Designing a minibinder against a DsrE family protein

This site on a DsrE family protein from Enterobacterales poses a problem of mixed chemistry. Nonpolar side chains lie beside amides, hydroxyls and charged groups, and a binder has to displace water from this uneven surface while offering something worthwhile in return.

The target sequence is: MKVVFHVSESTHCIPAFNSATNLLKARNGKYTDIHIVFTGSAISTLIADSDESPNWETLQQANVILLACENAMRANSITLDRLLMGVSSVTAGILALVEHQQEGYFYIKP

The starting binder, a helical protein of 74 residues, is: SEEFKQLMKRVALAYENSDSDEEFLKELRELLEESDLSSEEKFRVAKQMKGLVFDELDTEDAKKAFEEILDAYS

In silico complex, binder last:
Amino acid sequence: MKVVFHVSESTHCIPAFNSATNLLKARNGKYTDIHIVFTGSAISTLIADSDESPNWETLQQANVILLACENAMRANSITLDRLLMGVSSVTAGILALVEHQQEGYFYIKP
Amino acid sequence: SEEFKQLMKRVALAYENSDSDEEFLKELRELLEESDLSSEEKFRVAKQMKGLVFDELDTEDAKKAFEEILDAYS
Repeated sequence: MKVVFHVSESTHCIPAFNSATNLLKARNGKYTDIHIVFTGSAISTLIADSDESPNWETLQQANVILLACENAMRANSITLDRLLMGVSSVTAGILALVEHQQEGYFYIKP
Repeated sequence: SEEFKQLMKRVALAYENSDSDEEFLKELRELLEESDLSSEEKFRVAKQMKGLVFDELDTEDAKKAFEEILDAYS
């Protein structure tokens, strides 16, 4: 199963964490490929010392792939070196979401 | 279809490259009008884009304009 979450606001952080965690539990060790694309103001939750970063780190330990939109990083004056270790970037978040769906990822916006 | 996939990518890129909601909506209208896809497929493009960006539009006028684009193909 392939799933892409779209997190566009910091207020979606807890719902996204809960949804990803519950999906992994329901899959019970079956193959589950989870990506999370961060756009808009949600990019600030990926800063390494943010209040939200422990939840993102927990998901990374479960092999969830975190993708930061470079356009959102620029809009918020955030450079890659400020983000959690292991976060990858994508040039354009909305385009990345379209491409994921075309590659068979189910789209979820918590 | 491959044409649907390409239109989706072009519309997504138009969103990323636009400096305002108004510029994006103008580009969306033009891309849909220029496409040879059916009205049903154009509706699906607009509906998928609504799911991606609607909540990020800055004004109620922009949201209404987006809904008008959707209604044109429904």

All the complexes described here are computer models, and the effects on binding are predicted from them rather than measured. Each round makes one mutation in the baseline, meaning the best design so far, and only an improvement is carried forward.

1. What follows from threonine in place of Lys5, on the binder's first helix? Prediction: The mutation is predicted to weaken binding, so the starting design remains the baseline. Lys5 rests against the target's Gln102 and forms a hydrogen bond to it through its own backbone. Threonine keeps both interactions, so the contacts do not explain the loss. Its branching close to the backbone generally suits helices poorly, which may contribute.

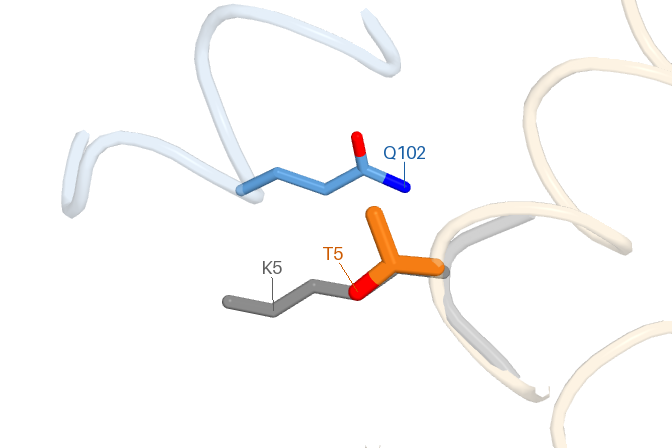
Threonine (orange) in place of Lys5 (gray), with the target's Gln102 in blue. The close-ups each come from a single predicted structure, whose polar contacts are dashed; the discussion ignores those that don't recur across predictions.

2. How does the binder fare with aspartate in place of Val53, on its third helix? Prediction: This is predicted to be severely damaging, and valine stays. Val53 lies against the target's Ile94, one hydrocarbon side chain meeting another. With aspartate, the binder can no longer be placed reliably on the target. A likely reason is that a carboxylate would have to shed water beside a surface that offers it no polar partner.

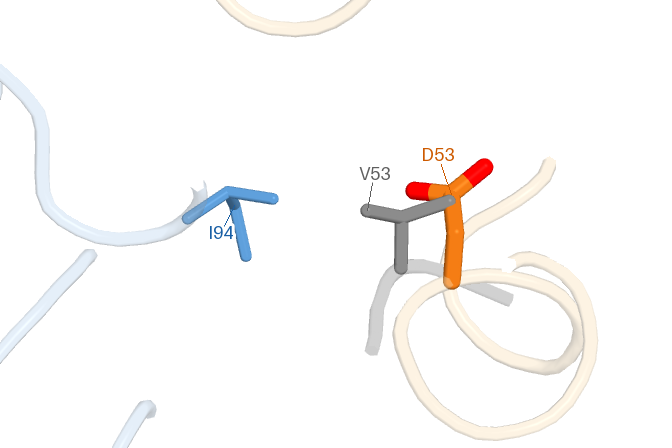
Aspartate in place of Val53, shown with the target's Ile94.

3. What about methionine in place of Leu52, also on the third helix? Prediction: Methionine is predicted to strengthen binding, and it enters the baseline. Leu52 touches the target's Ile94, Leu97 and Tyr107. Met52 keeps these neighbors, reaches Val98 as well, and makes a hydrogen bond from its backbone to the target's Lys109, although the binder's Asp55 loses its salt bridge to that lysine. The longer, more flexible side chain probably follows this nonpolar surface more closely.

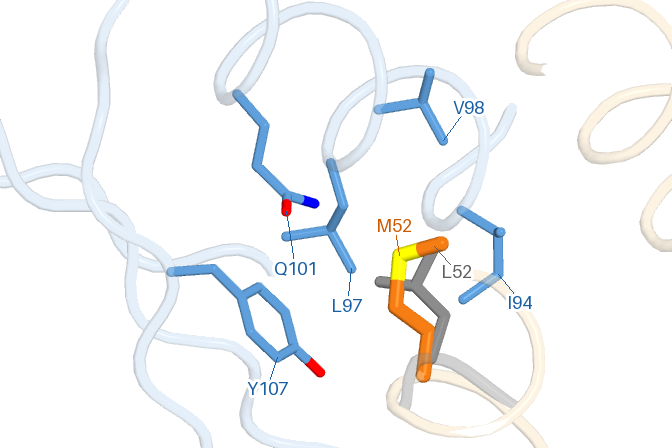
Methionine in place of Leu52, with target residues Ile94, Leu97, Val98, Gln101 and Tyr107.

4. What is the effect of phenylalanine in place of Glu16, on the first helix? Prediction: The effect is predicted to be deleterious, and the baseline stands. Glu16 contacts the target's Ala92 and Ile94, with hydrogen bonds to Asn71 and to the backbone of Gly93 and Ile94. Phenylalanine leans on Asn71, Thr91 and Ala92 but makes none of those bonds. Elsewhere, the binder's Glu56 trades its hydrogen bond with the target's Ser8 for one with Thr39 and leaves the vicinity of Glu9. The ring's packing apparently fails to repay the lost polar interactions.

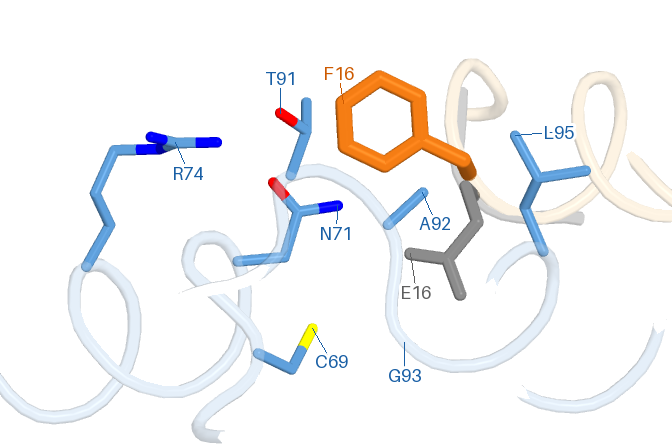
Phenylalanine in place of Glu16, with target residues including Asn71, Thr91, Ala92 and Gly93.

5. What happens with aspartate in place of Glu56, on the third helix? Prediction: The shorter acid is predicted to be neutral and is not kept. Glu56 forms a hydrogen bond to the target's Ser8 while sitting near Glu9, another negative charge. Aspartate gives up that bond, stays near Glu9 and gains a salt bridge to the target's Lys109. The gain and the loss may roughly cancel.

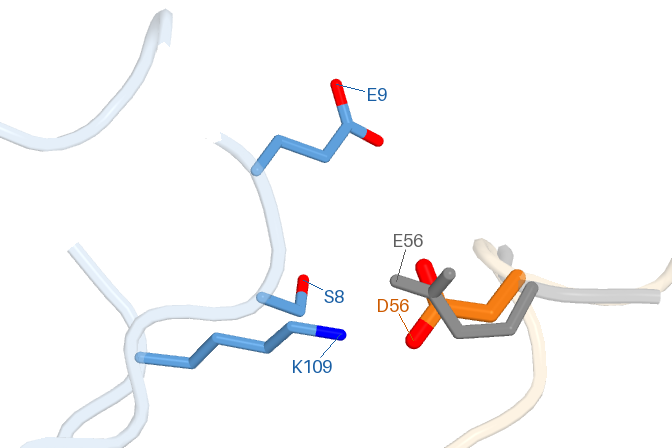
Aspartate in place of Glu56, with the target's Ser8, Glu9 and Lys109.

6. How does binding respond to arginine in place of Lys9, on the first helix? Prediction: Binding is predicted to stay about the same, so lysine remains. Both side chains lie along the target's Leu95, and arginine adds a hydrogen bond to Gln102. Such a bond may bring little net benefit when both partners could otherwise bond to water.

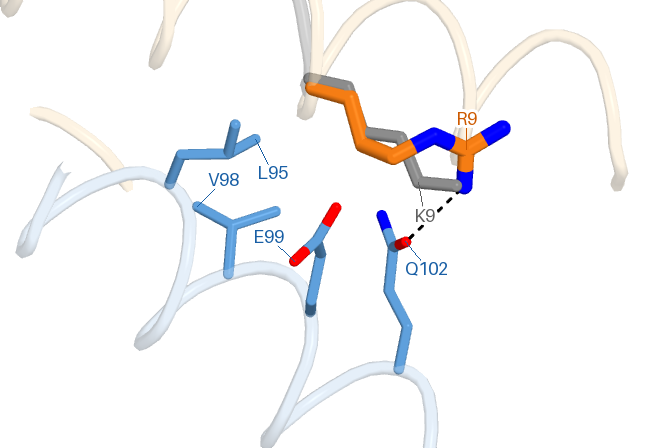
Arginine in place of Lys9, with the target's Leu95, Val98, Glu99 and Gln102.

7. What comes of leucine in place of Met8, on the same helix? Prediction: Leucine is predicted to be tolerated, with no gain to carry forward. It covers the target's Val98, as methionine does. Either nonpolar side chain seems able to supply this contact, despite their different shapes.

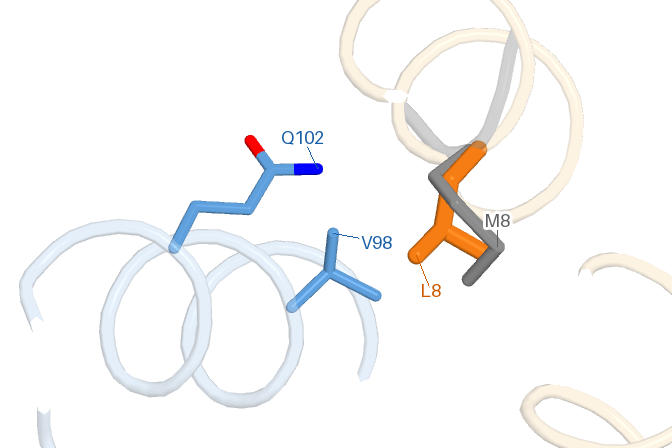
Leucine in place of Met8, with the target's Val98 and Gln102.

8. What if the third helix carries glutamine in place of Glu56? Prediction: This mutation is predicted to leave binding essentially unchanged, and Glu56 stays. Glutamine loses the hydrogen bond to the target's Ser8 but bonds to Glu9, where glutamate presents a like charge. The binder's Asp55 also regains its salt bridge with the target's Lys109. These changes look attractive, but the outcome suggests that this polar region accepts several arrangements about equally well.

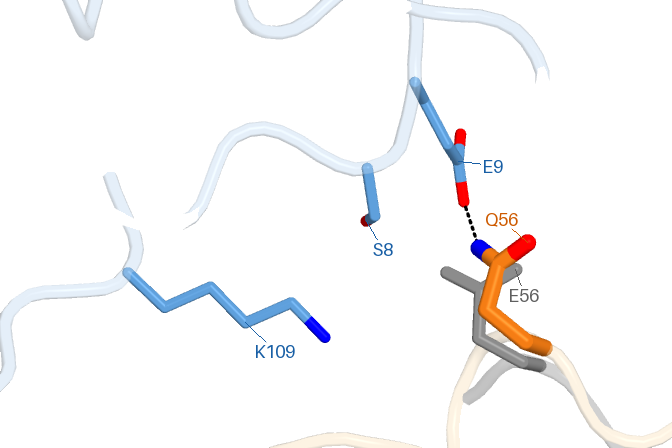
Glutamine in place of Glu56, with the target's Ser8, Glu9 and Lys109.

9. How does aspartate in place of Glu16, on the first helix, compare? Prediction: It is predicted to be advantageous, and the new baseline carries Asp16 along with Met52. Aspartate keeps the hydrogen bonds to the backbone of the target's Gly93 and Ile94 and extends them to Leu95. It nestles against Ala92, Gly93 and Ile94, and the bond to Asn71 now comes from its own backbone. Meanwhile, the binder's Leu13 loses contact with the target's Leu95. Gly93 begins a target helix, and the first turn of a helix has backbone NH groups in need of partners. The shorter acid plausibly caps that turn better.

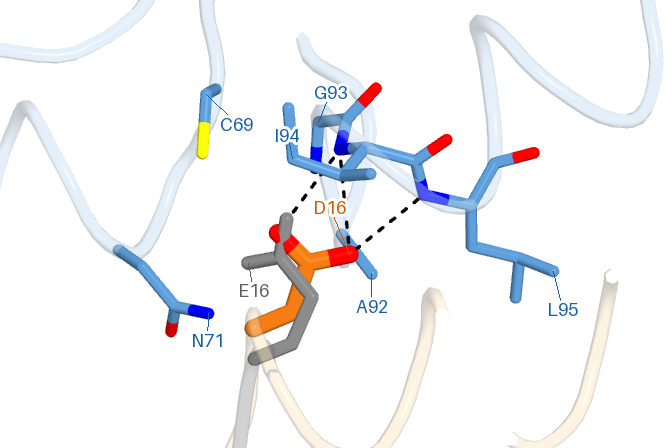
Aspartate in place of Glu16, with target residues including Asn71, Ala92, Gly93, Ile94 and Leu95.

10. What does isoleucine in place of Asp16 do? Prediction: It is predicted to weaken binding greatly, so aspartate is retained. Isoleucine touches the target's Ala92 and Leu95, but the hydrogen bonds to Asn71 and to the backbone of Gly93, Ile94 and Leu95 disappear. The binder's Met49 also loses its contact with the target's Ile94. Together with the phenylalanine result, this suggests that the position needs a hydrogen bond acceptor, a role no hydrocarbon side chain fills well.

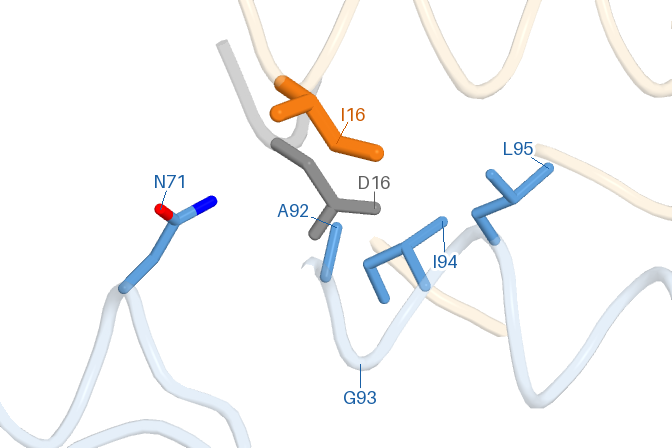
Isoleucine in place of Asp16, with the target's Asn71, Ala92, Gly93, Ile94 and Leu95.

11. What results from asparagine in place of Glu34, on the second helix? Prediction: The exchange is predicted to be neutral, leaving the baseline as it is. Neither residue makes a lasting contact with the target, which is probably why removing this negative charge matters so little.

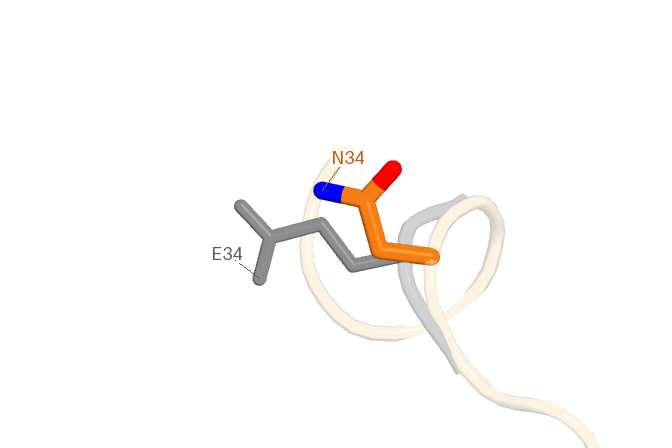
Asparagine in place of Glu34, with no target residue near enough to be drawn.

12. How does the design fare with methionine in place of Ala12, on the first helix? Prediction: Methionine is predicted to be highly deleterious and is discarded. The methyl group of Ala12 fits among the target's Ile94, Leu95 and Val98. The variant yields no trustworthy model of the complex, so its contacts cannot be described. The likeliest reading is that a long side chain lacks room here and holds the binder's helix away from the target.

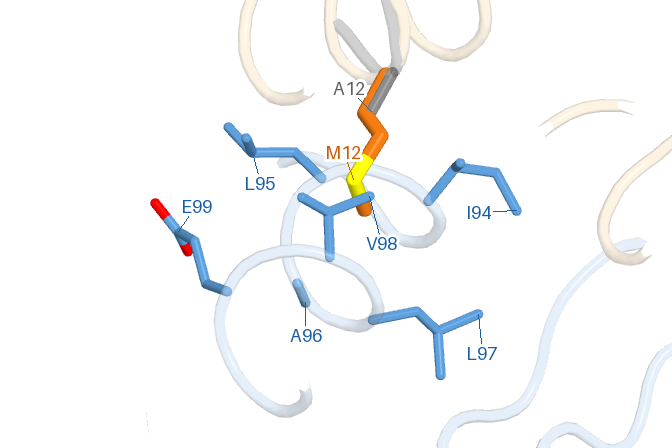
Methionine in place of Ala12, laid onto the earlier design's pose, with target residues including Ile94, Leu95 and Val98.

13. With Asp16 now present, what is the effect of arginine in place of Lys9? Prediction: Arginine is again predicted to be tolerated without improving on the baseline. As before, it preserves the first helix's contact with the target's Leu95 and adds a hydrogen bond to Gln102. The same result in both backgrounds supports the view that this bond adds little.

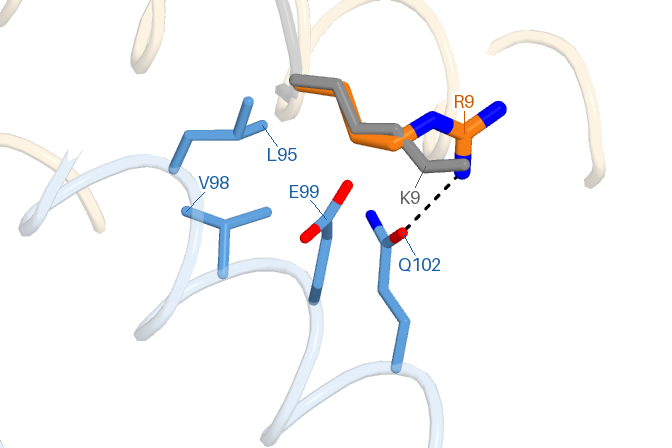
Arginine in place of Lys9, shown with target residues Leu95, Val98, Glu99 and Gln102.

14. What about lysine in place of Glu27, on the second helix? Prediction: No appreciable change in binding is predicted, and glutamate stays. The mutation reverses a charge, but neither side chain engages the target consistently. Any electrostatic effect at longer range appears to be small.

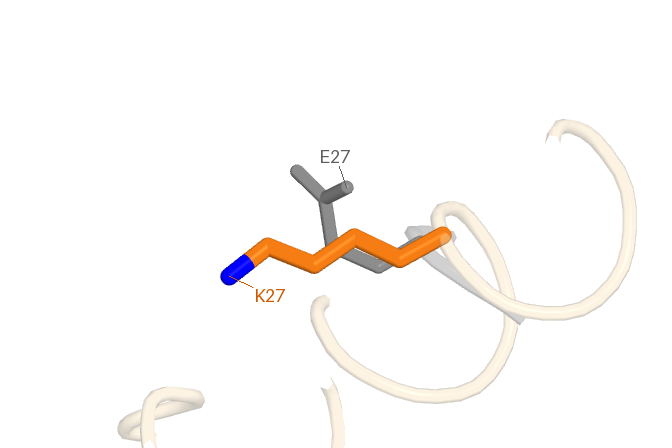
Lysine in place of Glu27, with no target residue close enough to show.

15. What happens with glutamine in place of Lys64, on the fourth helix? Prediction: Glutamine is predicted to be neutral, so the baseline holds. This position has no persistent partner on the target before or after the mutation, and its positive charge seems dispensable for the modeled interaction.

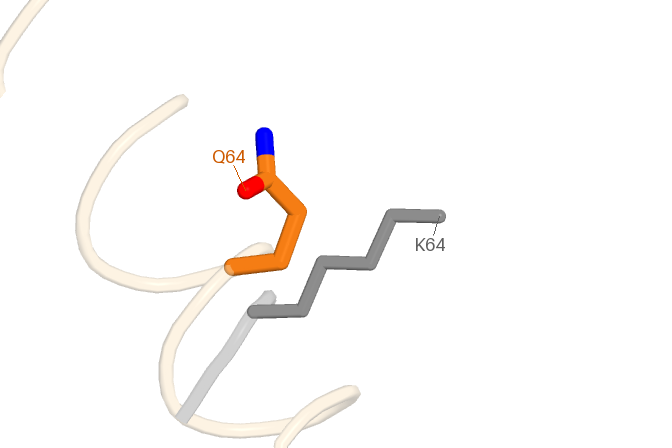
Glutamine in place of Lys64, with no target residue within drawing range.

16. How does binding respond to asparagine in place of Lys5, on the first helix? Prediction: The mutation is predicted to be tolerated, though it is not adopted. Like lysine and threonine, asparagine rests against the target's Gln102 and bonds to it through the binder's backbone. Losing lysine's charge is therefore an unlikely explanation for round 1. Asparagine is also a poor helix former, so threonine's particular shape or the different baseline may matter, and the contacts do not settle it.

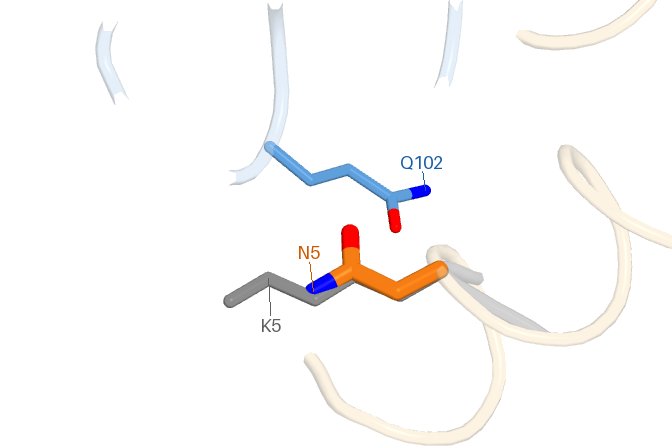
Asparagine in place of Lys5, with the target's Gln102.

17. What follows from isoleucine in place of Ala12, on the first helix? Prediction: Binding is predicted to weaken sharply, and alanine remains. Where alanine sits against the target's Ile94, Leu95 and Val98, isoleucine leaves the binder without a dependable modeled position. Flexible methionine and branched isoleucine both match the nonpolar surroundings, so their shared result points to size as the difficulty.

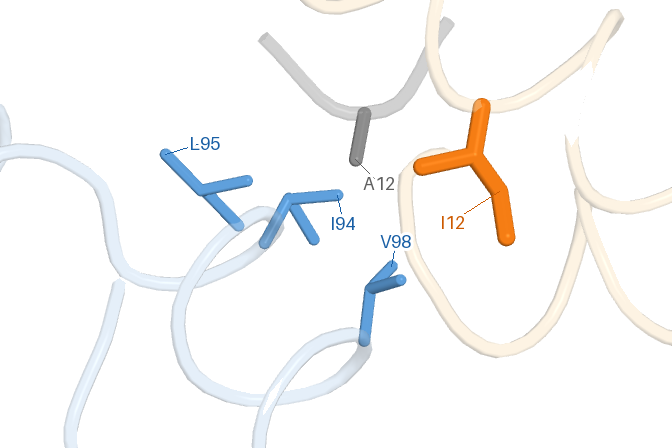
Isoleucine in place of Ala12, with the target's Ile94, Leu95 and Val98.

18. What does glutamate in place of Val53 do on the third helix? Prediction: It is predicted to be very damaging, so valine is kept. Valine's contact with the target's Ile94 is lost, and glutamate finds no stable partner of its own. Both acids fare badly despite their different lengths, which suggests that negative charge is unwelcome against this nonpolar side chain.

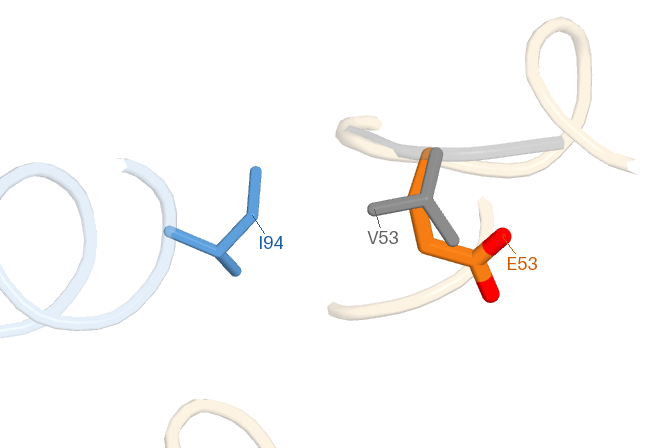
Glutamate in place of Val53, with the target's Ile94.

The best design overall is the baseline from round 9, with methionine in place of Leu52 and aspartate in place of Glu16. It is predicted to bind far better than the starting design, and its interface is modeled with confidence.

Its sequence is: SEEFKQLMKRVALAYDNSDSDEEFLKELRELLEESDLSSEEKFRVAKQMKGMVFDELDTEDAKKAFEEILDAYS

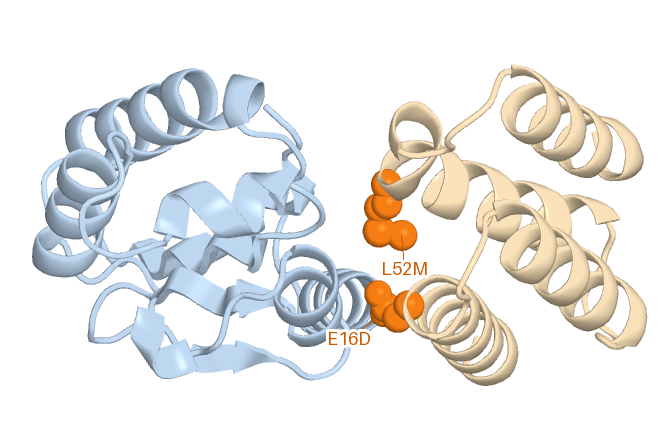
The whole final complex, with the target in pale blue, the binder in pale orange and the mutated side chains, Asp16 and Met52, as orange spheres.

The predictions favor a binder that fits closely over the target's nonpolar patch of Ile94, Leu95 and Val98. On the binder, that means a small side chain at position 12, as alanine provides, flexible methionine at 52 and a nonpolar residue such as valine at 53. Methionine or leucine serves at position 8. The binder's Tyr15 and Met49 also meet Ile94, and its Gln48 bonds to the target's Gln101, but these positions are untested.

Beside that patch, the predictions favor a short hydrogen bond acceptor at binder position 16, where aspartate meets the backbone of the target's Gly93, Ile94 and Leu95. They allow some freedom among the polar residues tried at binder positions 9 and 56, and at 27, 34 and 64 outside the interface. They argue against threonine at position 5, bulk at 12, hydrocarbon side chains at 16 and negative charge at 53.